A binder for this site on arsenate reductase (glutaredoxin) from Gammaproteobacteria has to fit a surface that mixes long, positively charged side chains with small polar groups and prolines, much of it on loops. Covering charged and polar groups strips away their water, so the problem is to offer partners that repay that cost.

The target sequence is: MVDRTMRVEIWHRPTCSNSRGALEIILEAGIEPVIVDYVNNPPDKTRLKKAIKDAGLRVRDAIRSKEPEYQAQGLDDPTLSDDALLQAMVRTPKLINRPFVFTAKGTRLCRPPETVLEIL

The starting design, a 69-residue minibinder, is: SLQEAIDYARDVVINDDDDMDTLRALLRDPGLSRYKRRRYRQYLRSWRREYREWARILDFLERIDAALQ

Predicted complex (target, then binder):
């Protein structure tokens, strides 16, 4: 049923159970995804903004508030603009929530991992 | 390195704690289907076990680090 030749891209964090779970589902479907180490190879701001929009999220839905850098950079300030948050996320990629998964059917932040099935 | 191992273990512990909190919030939704409720409880069980194991690893690594200081 799932097209094994489908191009799938995942912004992957190996220490994240949601990221590992989503990757496992993709692999079990017989798909070999493009695995992006987004912490070490971060998206630019334009790409990140598009991913968030395509996933149907607000910027604050895509920022990881549990990272120490969130508090250290004062990102809990509600007066910060979306652009300021996006800049912080690009500068400190651990702040980007994960995993984002991209297919021809759409974009999702796959938390919980089964969300990826919506776009396979 | 010992510091790299500590950093990795801390990441796993923090991430599993966050991921379990997310699942607990989803499980409080009375509209959640029986199927999803069962699946989310399965994830929670698996991630709690992982959390405990890595928390023990982290504690061990931090004790080694302290002894070397």
């Amino acid at each position: 049923m799932v097209d094994r030749t489908m191009r799938v891209e995942i912004w992957h964090r190996p220490t994240c159970s949601n990221s590992r779970g989503a990757l496992e589902i993709i692999l079990e479907a017989g798909i070999e995804p493009v695995i992006v180490d987004y912490v070490n190879n971060p998206p630019d701001k334009t790409r990140l903004k598009k991913a968030i929009k395509d996933a149907g999220l607000r910027v604050r839905d895509a920022i990881r508030s549990k990272e120490p850098e969130y508090q250290a950079q004062g990102l809990d300030d509600p007066t910060l603009s979306d652009d300021a948050l996006l800049q912080a996320m690009v500068r400190t990629p651990k702040l980007i929530n994960r995993p984002f998964v991209f297919t021809a059917k759409g974009t999702r932040l796959c938390r919980p991992p089964e969300t990826v099935l919506e776009i396979l | 390195s010992l510091q790299e191992a500590i950093d990795y273990a801390r990441d796993v512990v923090i991430n599993d704690d966050d991921d379990m909190d997310t699942l607990r919030a989803l499980l409080r939704d009375p509209g959640l289907s029986r199927y999803k409720r069962r699946r989310y409880r399965q994830y929670l069980r698996s991630w709690r076990r992982e959390y405990r194991e890595w928390a023990r690893i982290l504690d061990f690594l931090e004790r080694i680090d302290a002894a070397l200081q």

All structures and outcomes here are computed, with each predicted complex judged at its interface, and nothing is measured.

Initially, the binder's first helix lies against target Thr15 and presents a run of aspartates to Ser17, Asn18, Arg64, Lys66 and Arg111. Its second helix rests aromatic rings on target Pro112 and Pro113. Each design is made from the best one so far, which I call the baseline.

With D18S and D21N in the first helix, predicted affinity is about the same. Binder Asp18 gives up salt bridges to target Arg64 and Arg111, leaving a serine that only grazes Lys66, and Asn21 loses the aspartate's bridge to Lys66. These ion pairs may earn little more than they cost in lost hydration. The baseline stays.

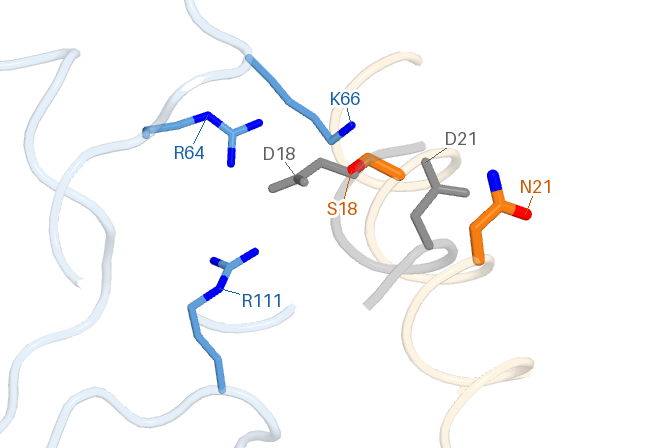
D18S and D21N beside target Arg64, Lys66 and Arg111, with old side chains gray, new ones orange and target residues blue. Only one of the repeated predictions is pictured each time, with dashes for its possible hydrogen bonds; the text counts only contacts that most of the models share.

Pairing D16E with D18Y also leaves the modelled interface about level. The longer Glu16 loses the hydrogen bond to target Ser17, while Tyr18 lies against target Arg64 and Lys66. Packing may make up for the lost charge pairing, but neither substitution is kept.

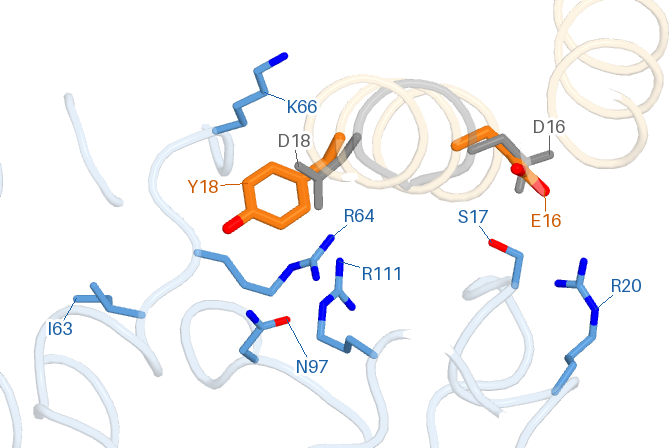
D16E and D18Y with target residues including Ser17, Arg20, Arg64, Lys66 and Arg111.

The combination of V12E and R39Q is expected to reduce affinity and is dropped. In the baseline, binder Val12 sits against target Thr15, and Arg39 on the second helix pairs with target Glu114. The new design cannot be placed reliably on the target, so there are no new contacts to explain the loss or assign it to either substitution.

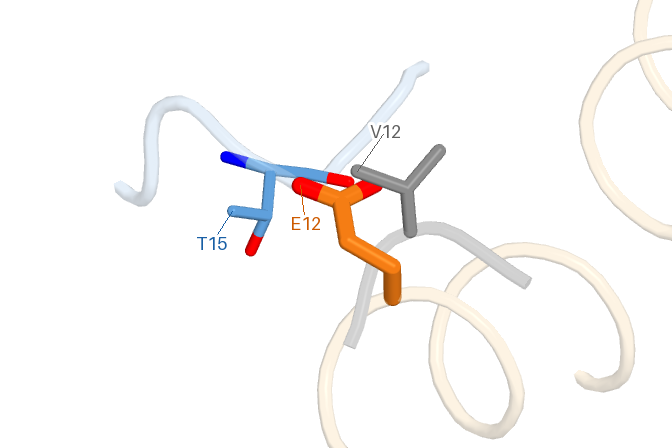
V12E next to target Thr15.

At the same positions, V12D and R39K make little difference to predicted affinity and are not retained. Asp12 still rests on target Thr15, Lys39 only brushes target Glu114, and binder Asp19 loses a hydrogen bond to target Ser17. Negative charge at position 12 therefore seems insufficient to explain the previous result.

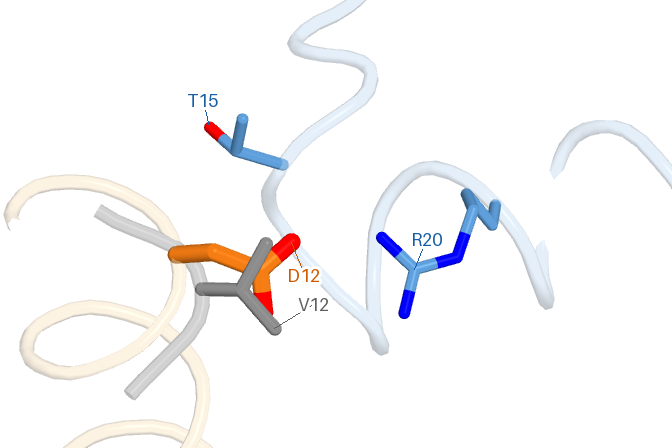
V12D with target Thr15 and Arg20.

When D19W and Y43W are combined, the modelled interface deteriorates. Binder Asp19 normally hydrogen-bonds to target Ser17 and Asn18 and pairs with Arg111, while binder Tyr43 lies on target Pro113. Tryptophan could be too bulky at either position, but the predicted arrangement is too uncertain to tell. The baseline stands.

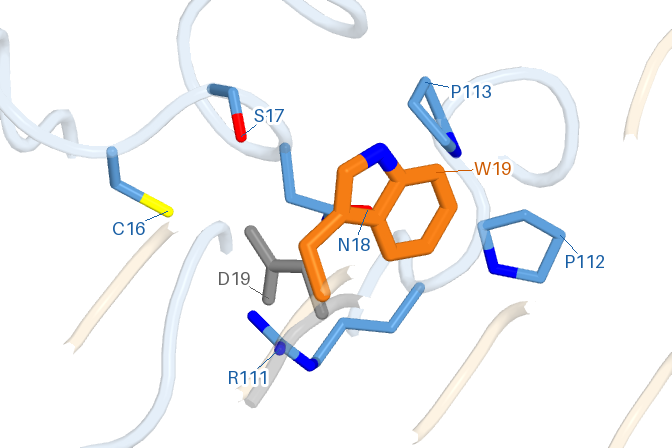
D19W among target Cys16, Ser17, Asn18, Arg111, Pro112 and Pro113.

D18A alone leaves predicted affinity essentially unchanged and is not adopted. Alanine keeps contact with target Lys66 without the bridges to Arg64 and Arg111, and binder Asp19 loses its bond to the backbone of target Ser17. This is more direct evidence that the charge at position 18 is dispensable here.

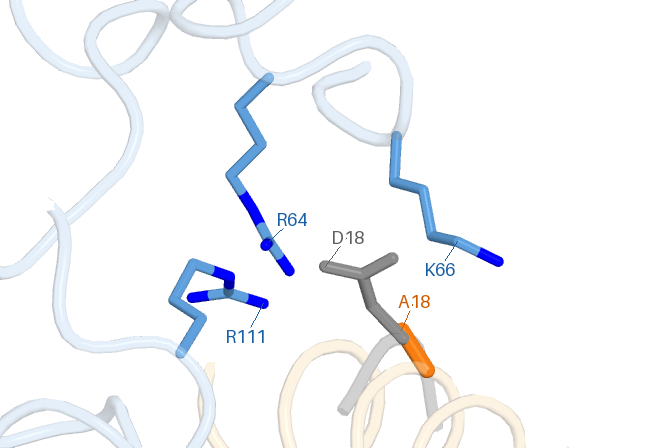
D18A beside target Arg64, Lys66 and Arg111.

A design carrying D18F and Y43F is predicted to bind about as well as the baseline, which stays. Phe18 retains only the contact with target Lys66, while Phe43 touches target Gly21 and Ile25 as well as Pro113. Binder Tyr35 reaches target Leu117, binder Arg39 switches from target Glu114 to Glu28, and binder Asp19 again loses its backbone partner. The contacts seem to be redistributed without net benefit.

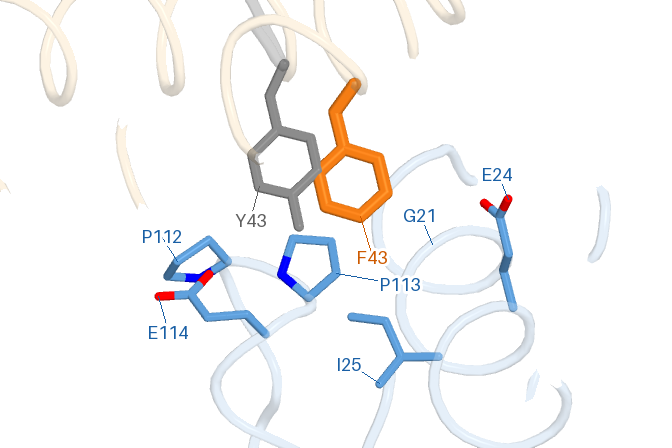
Y43F with target residues including Gly21, Ile25 and Pro113.

D17G with D18S has no clear effect on expected affinity and is set aside. Gly17 loses the bridge to target Lys66, and Ser18 touches that lysine but pairs with neither arginine. Binder Asp19's bond to the target Ser17 backbone and binder Arg39's bridge to target Glu114 also disappear. The contacts do not explain why so much loss is tolerated.

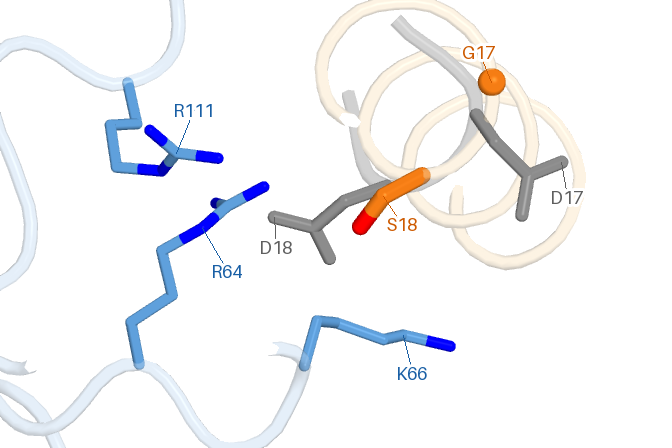
D17G and D18S near target Arg64, Lys66 and Arg111.

After D19A, the modelled interface is about as good as before, and the baseline is unchanged. Alanine merely skims target Ser17 and Asn18, giving up the hydrogen bonds to them and the bridge to Arg111. The aspartate's interactions may only just repay the cost of burying its charge.

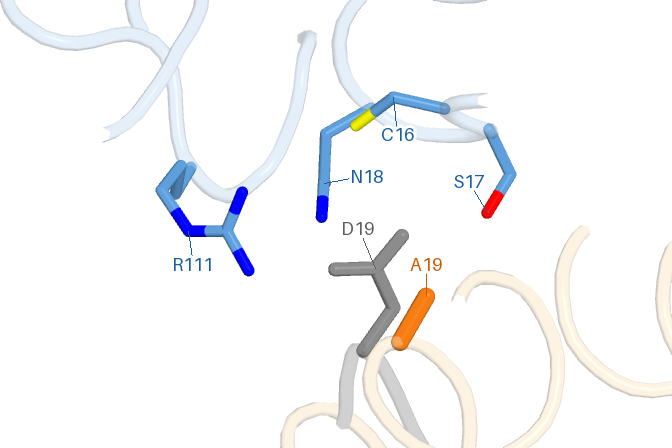
D19A with target Cys16, Ser17, Asn18 and Arg111.

Predicted affinity for D16S plus L26I is likewise similar, and neither is carried forward. Ser16 hardly reaches target Ser17, to which the aspartate was hydrogen-bonded. Ile26 covers target Pro112 as leucine did, as one might expect of a similarly sized hydrocarbon.

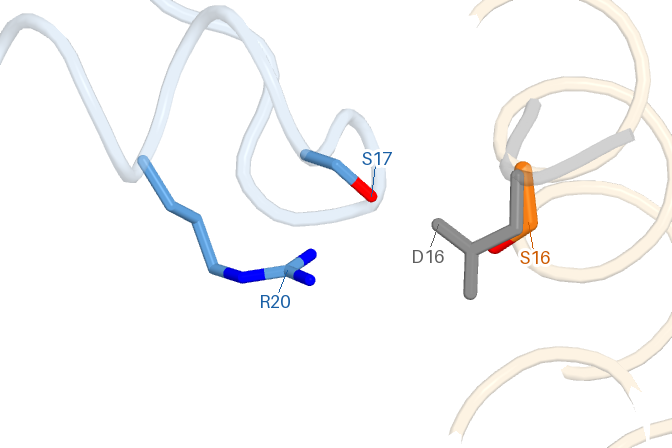
D16S near target Ser17 and Arg20.

With D19T and W47L, predicted affinity is lower, so the baseline holds. Binder Asp19 and Trp47 both meet target Ser17 and Asn18, and the tryptophan also covers Pro113. No dependable binding geometry emerges for the new design. Since alanine is tolerated at 19, losing the ring at 47 is a plausible cause, although branched threonine could bring its own problem.

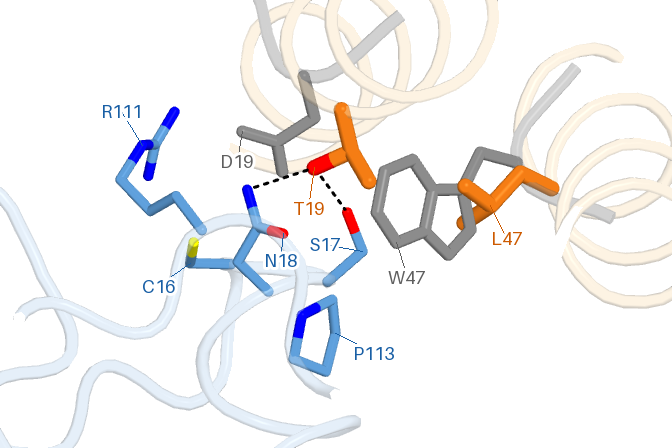
D19T and W47L around target Cys16, Ser17, Asn18, Arg111 and Pro113.

Together, D11E and W47Y are expected to enhance affinity, and this design becomes the baseline. Glu11 keeps the bridge to target Arg13 and, with its longer reach, adds a hydrogen bond to Thr15. Tyr47 leaves target Pro113 but still covers Ser17 and Asn18, now hydrogen-bonding to the latter. A ring with a hydroxyl seems suited to this polar patch, though neither substitution is tested alone.

Elsewhere, binder Tyr43 gains contact with target Pro112 and a hydrogen bond to the Glu114 backbone, while target Ser17 trades its bonds with binder Asp19 for bonding to Glu50.

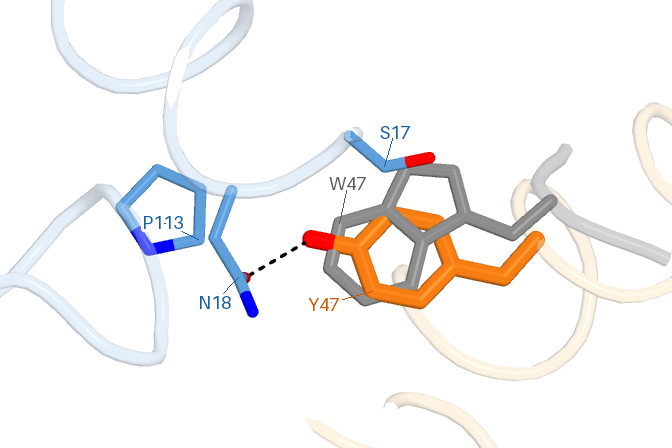
W47Y beside target Ser17, Asn18 and Pro113.

On adding Y8W and N15D, the modelled interface improves, and both are kept. The broader Trp8 covers target Pro14 as well as Thr15. Asn15 had hydrogen-bonded to target Arg64 and Arg98, and the similarly shaped Asp15 forms salt bridges with them. It keeps a hydrogen bond to target Thr15, though no longer to its backbone, and sits near the like charge of Glu67.

Binder Glu11 also gains bridges to target Lys94 and Arg98, and binder Ile14 meets target Lys66, while binder Tyr43 loses its backbone hydrogen bond. Attraction to the arginines plausibly outweighs the repulsion, but the benefit could also come from the tryptophan.

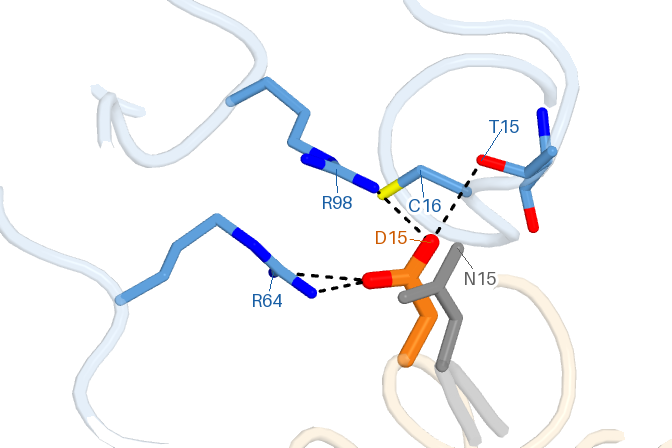
N15D among target Thr15, Cys16, Arg64 and Arg98.

For T22E, predicted affinity is higher, and the substitution joins the baseline. Thr22, on the first helix, has no consistent target partner, whereas glutamate lies along target Arg111 and forms a salt bridge with it. Binder Tyr43 regains its bond to the target Glu114 backbone, and binder Ile14 leaves target Lys66. Here a single substitution earns the credit, probably by supplying both reach and complementary charge.

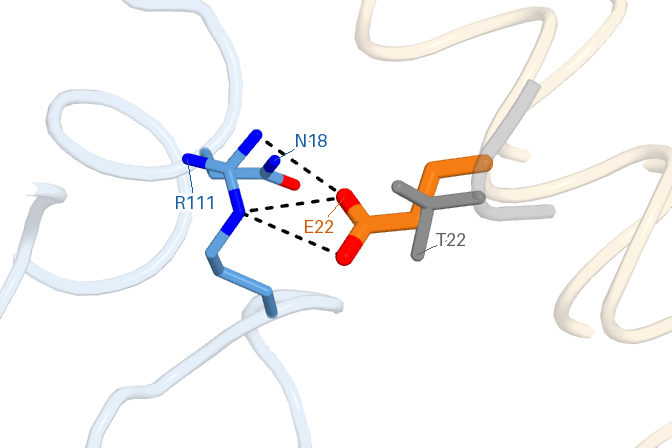
T22E with target Asn18 and Arg111.

D7E leaves expected affinity about where it was and is not kept. Neither acid engages the target consistently from this part of the first helix, so extra length apparently has nothing to reach. Binder Asp21 loses its bridge to target Lys66 without evident cost.

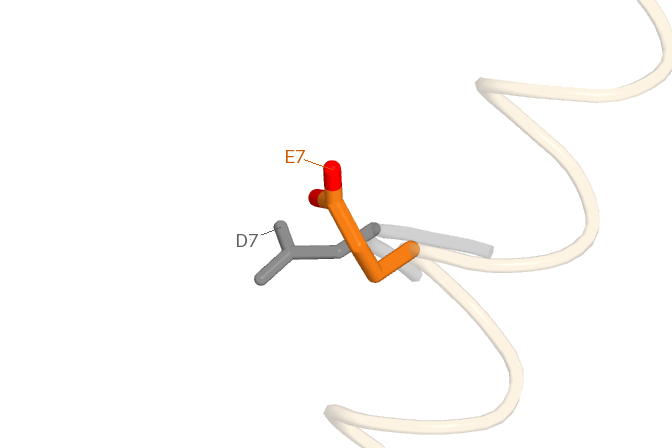
D7E, with no target residue close enough to be drawn.

With D19S and S33A, the modelled interface improves, and both enter the baseline. Ser19 keeps the hydrogen bond to target Asn18 and replaces the Arg111 salt bridge with a hydrogen bond. Binder Ile14 returns to target Lys66, while binder Glu50 loses its bond to target Ser17. With binder Glu22 now pairing with the same arginine, a neutral residue at 19 may ease crowding of negative charge. Position 33, in a binder loop, has no stable target contact before or after, but an indirect contribution cannot be excluded.

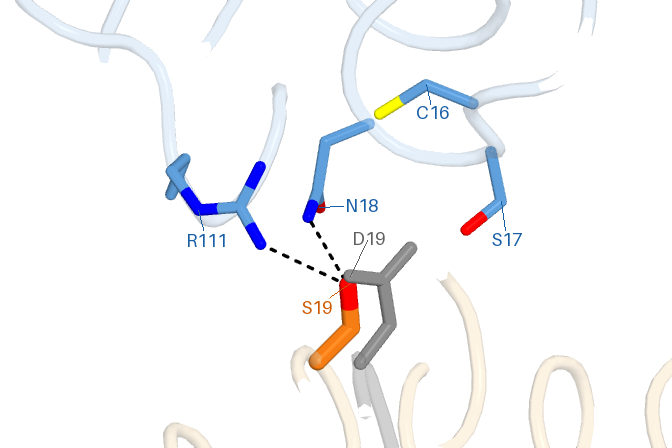
D19S beside target Cys16, Ser17, Asn18 and Arg111.

This last design is the best overall, carrying Y8W, D11E, N15D, D19S, T22E, S33A and W47Y. Its interface is confidently modelled, and its predicted affinity is far higher than that of the starting design.

Its sequence is: SLQEAIDWAREVVIDDDDSMDELRALLRDPGLARYKRRRYRQYLRSYRREYREWARILDFLERIDAALQ

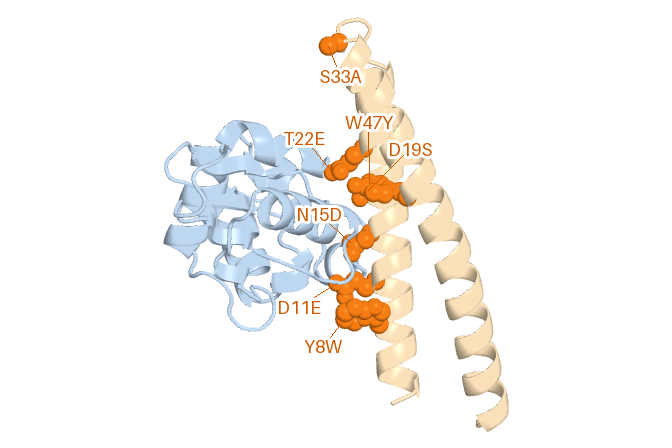
The final complex, with the target pale blue, the binder pale orange and side chains that differ from the start as orange spheres.

For this target, the predictions favor well-placed acids on the binder's first helix: Glu11 facing target Arg13 and Arg98, Asp15 facing Arg64 and Arg98, and Glu22 reaching Arg111. Alongside these they favor a small, neutral hydrogen-bonding residue at 19. Aromatic rings supply much of the packing, with binder Trp8 over target Pro14 and Thr15, Tyr40 and Tyr43 on the Pro112 and Pro113 patch, and Tyr47 against Ser17 and Asn18. Among the retained substitutions, only T22E is tested alone.

The binder's acids at 16, 17, 18 and 21 appear replaceable, at least in the starting design. The predictions argue against the combinations V12E with R39Q, D19W with Y43W, and D19T with W47L. The cautious reading is to keep position 19 small, keep a ring at 47, and add negative charge where it can reach a target arginine.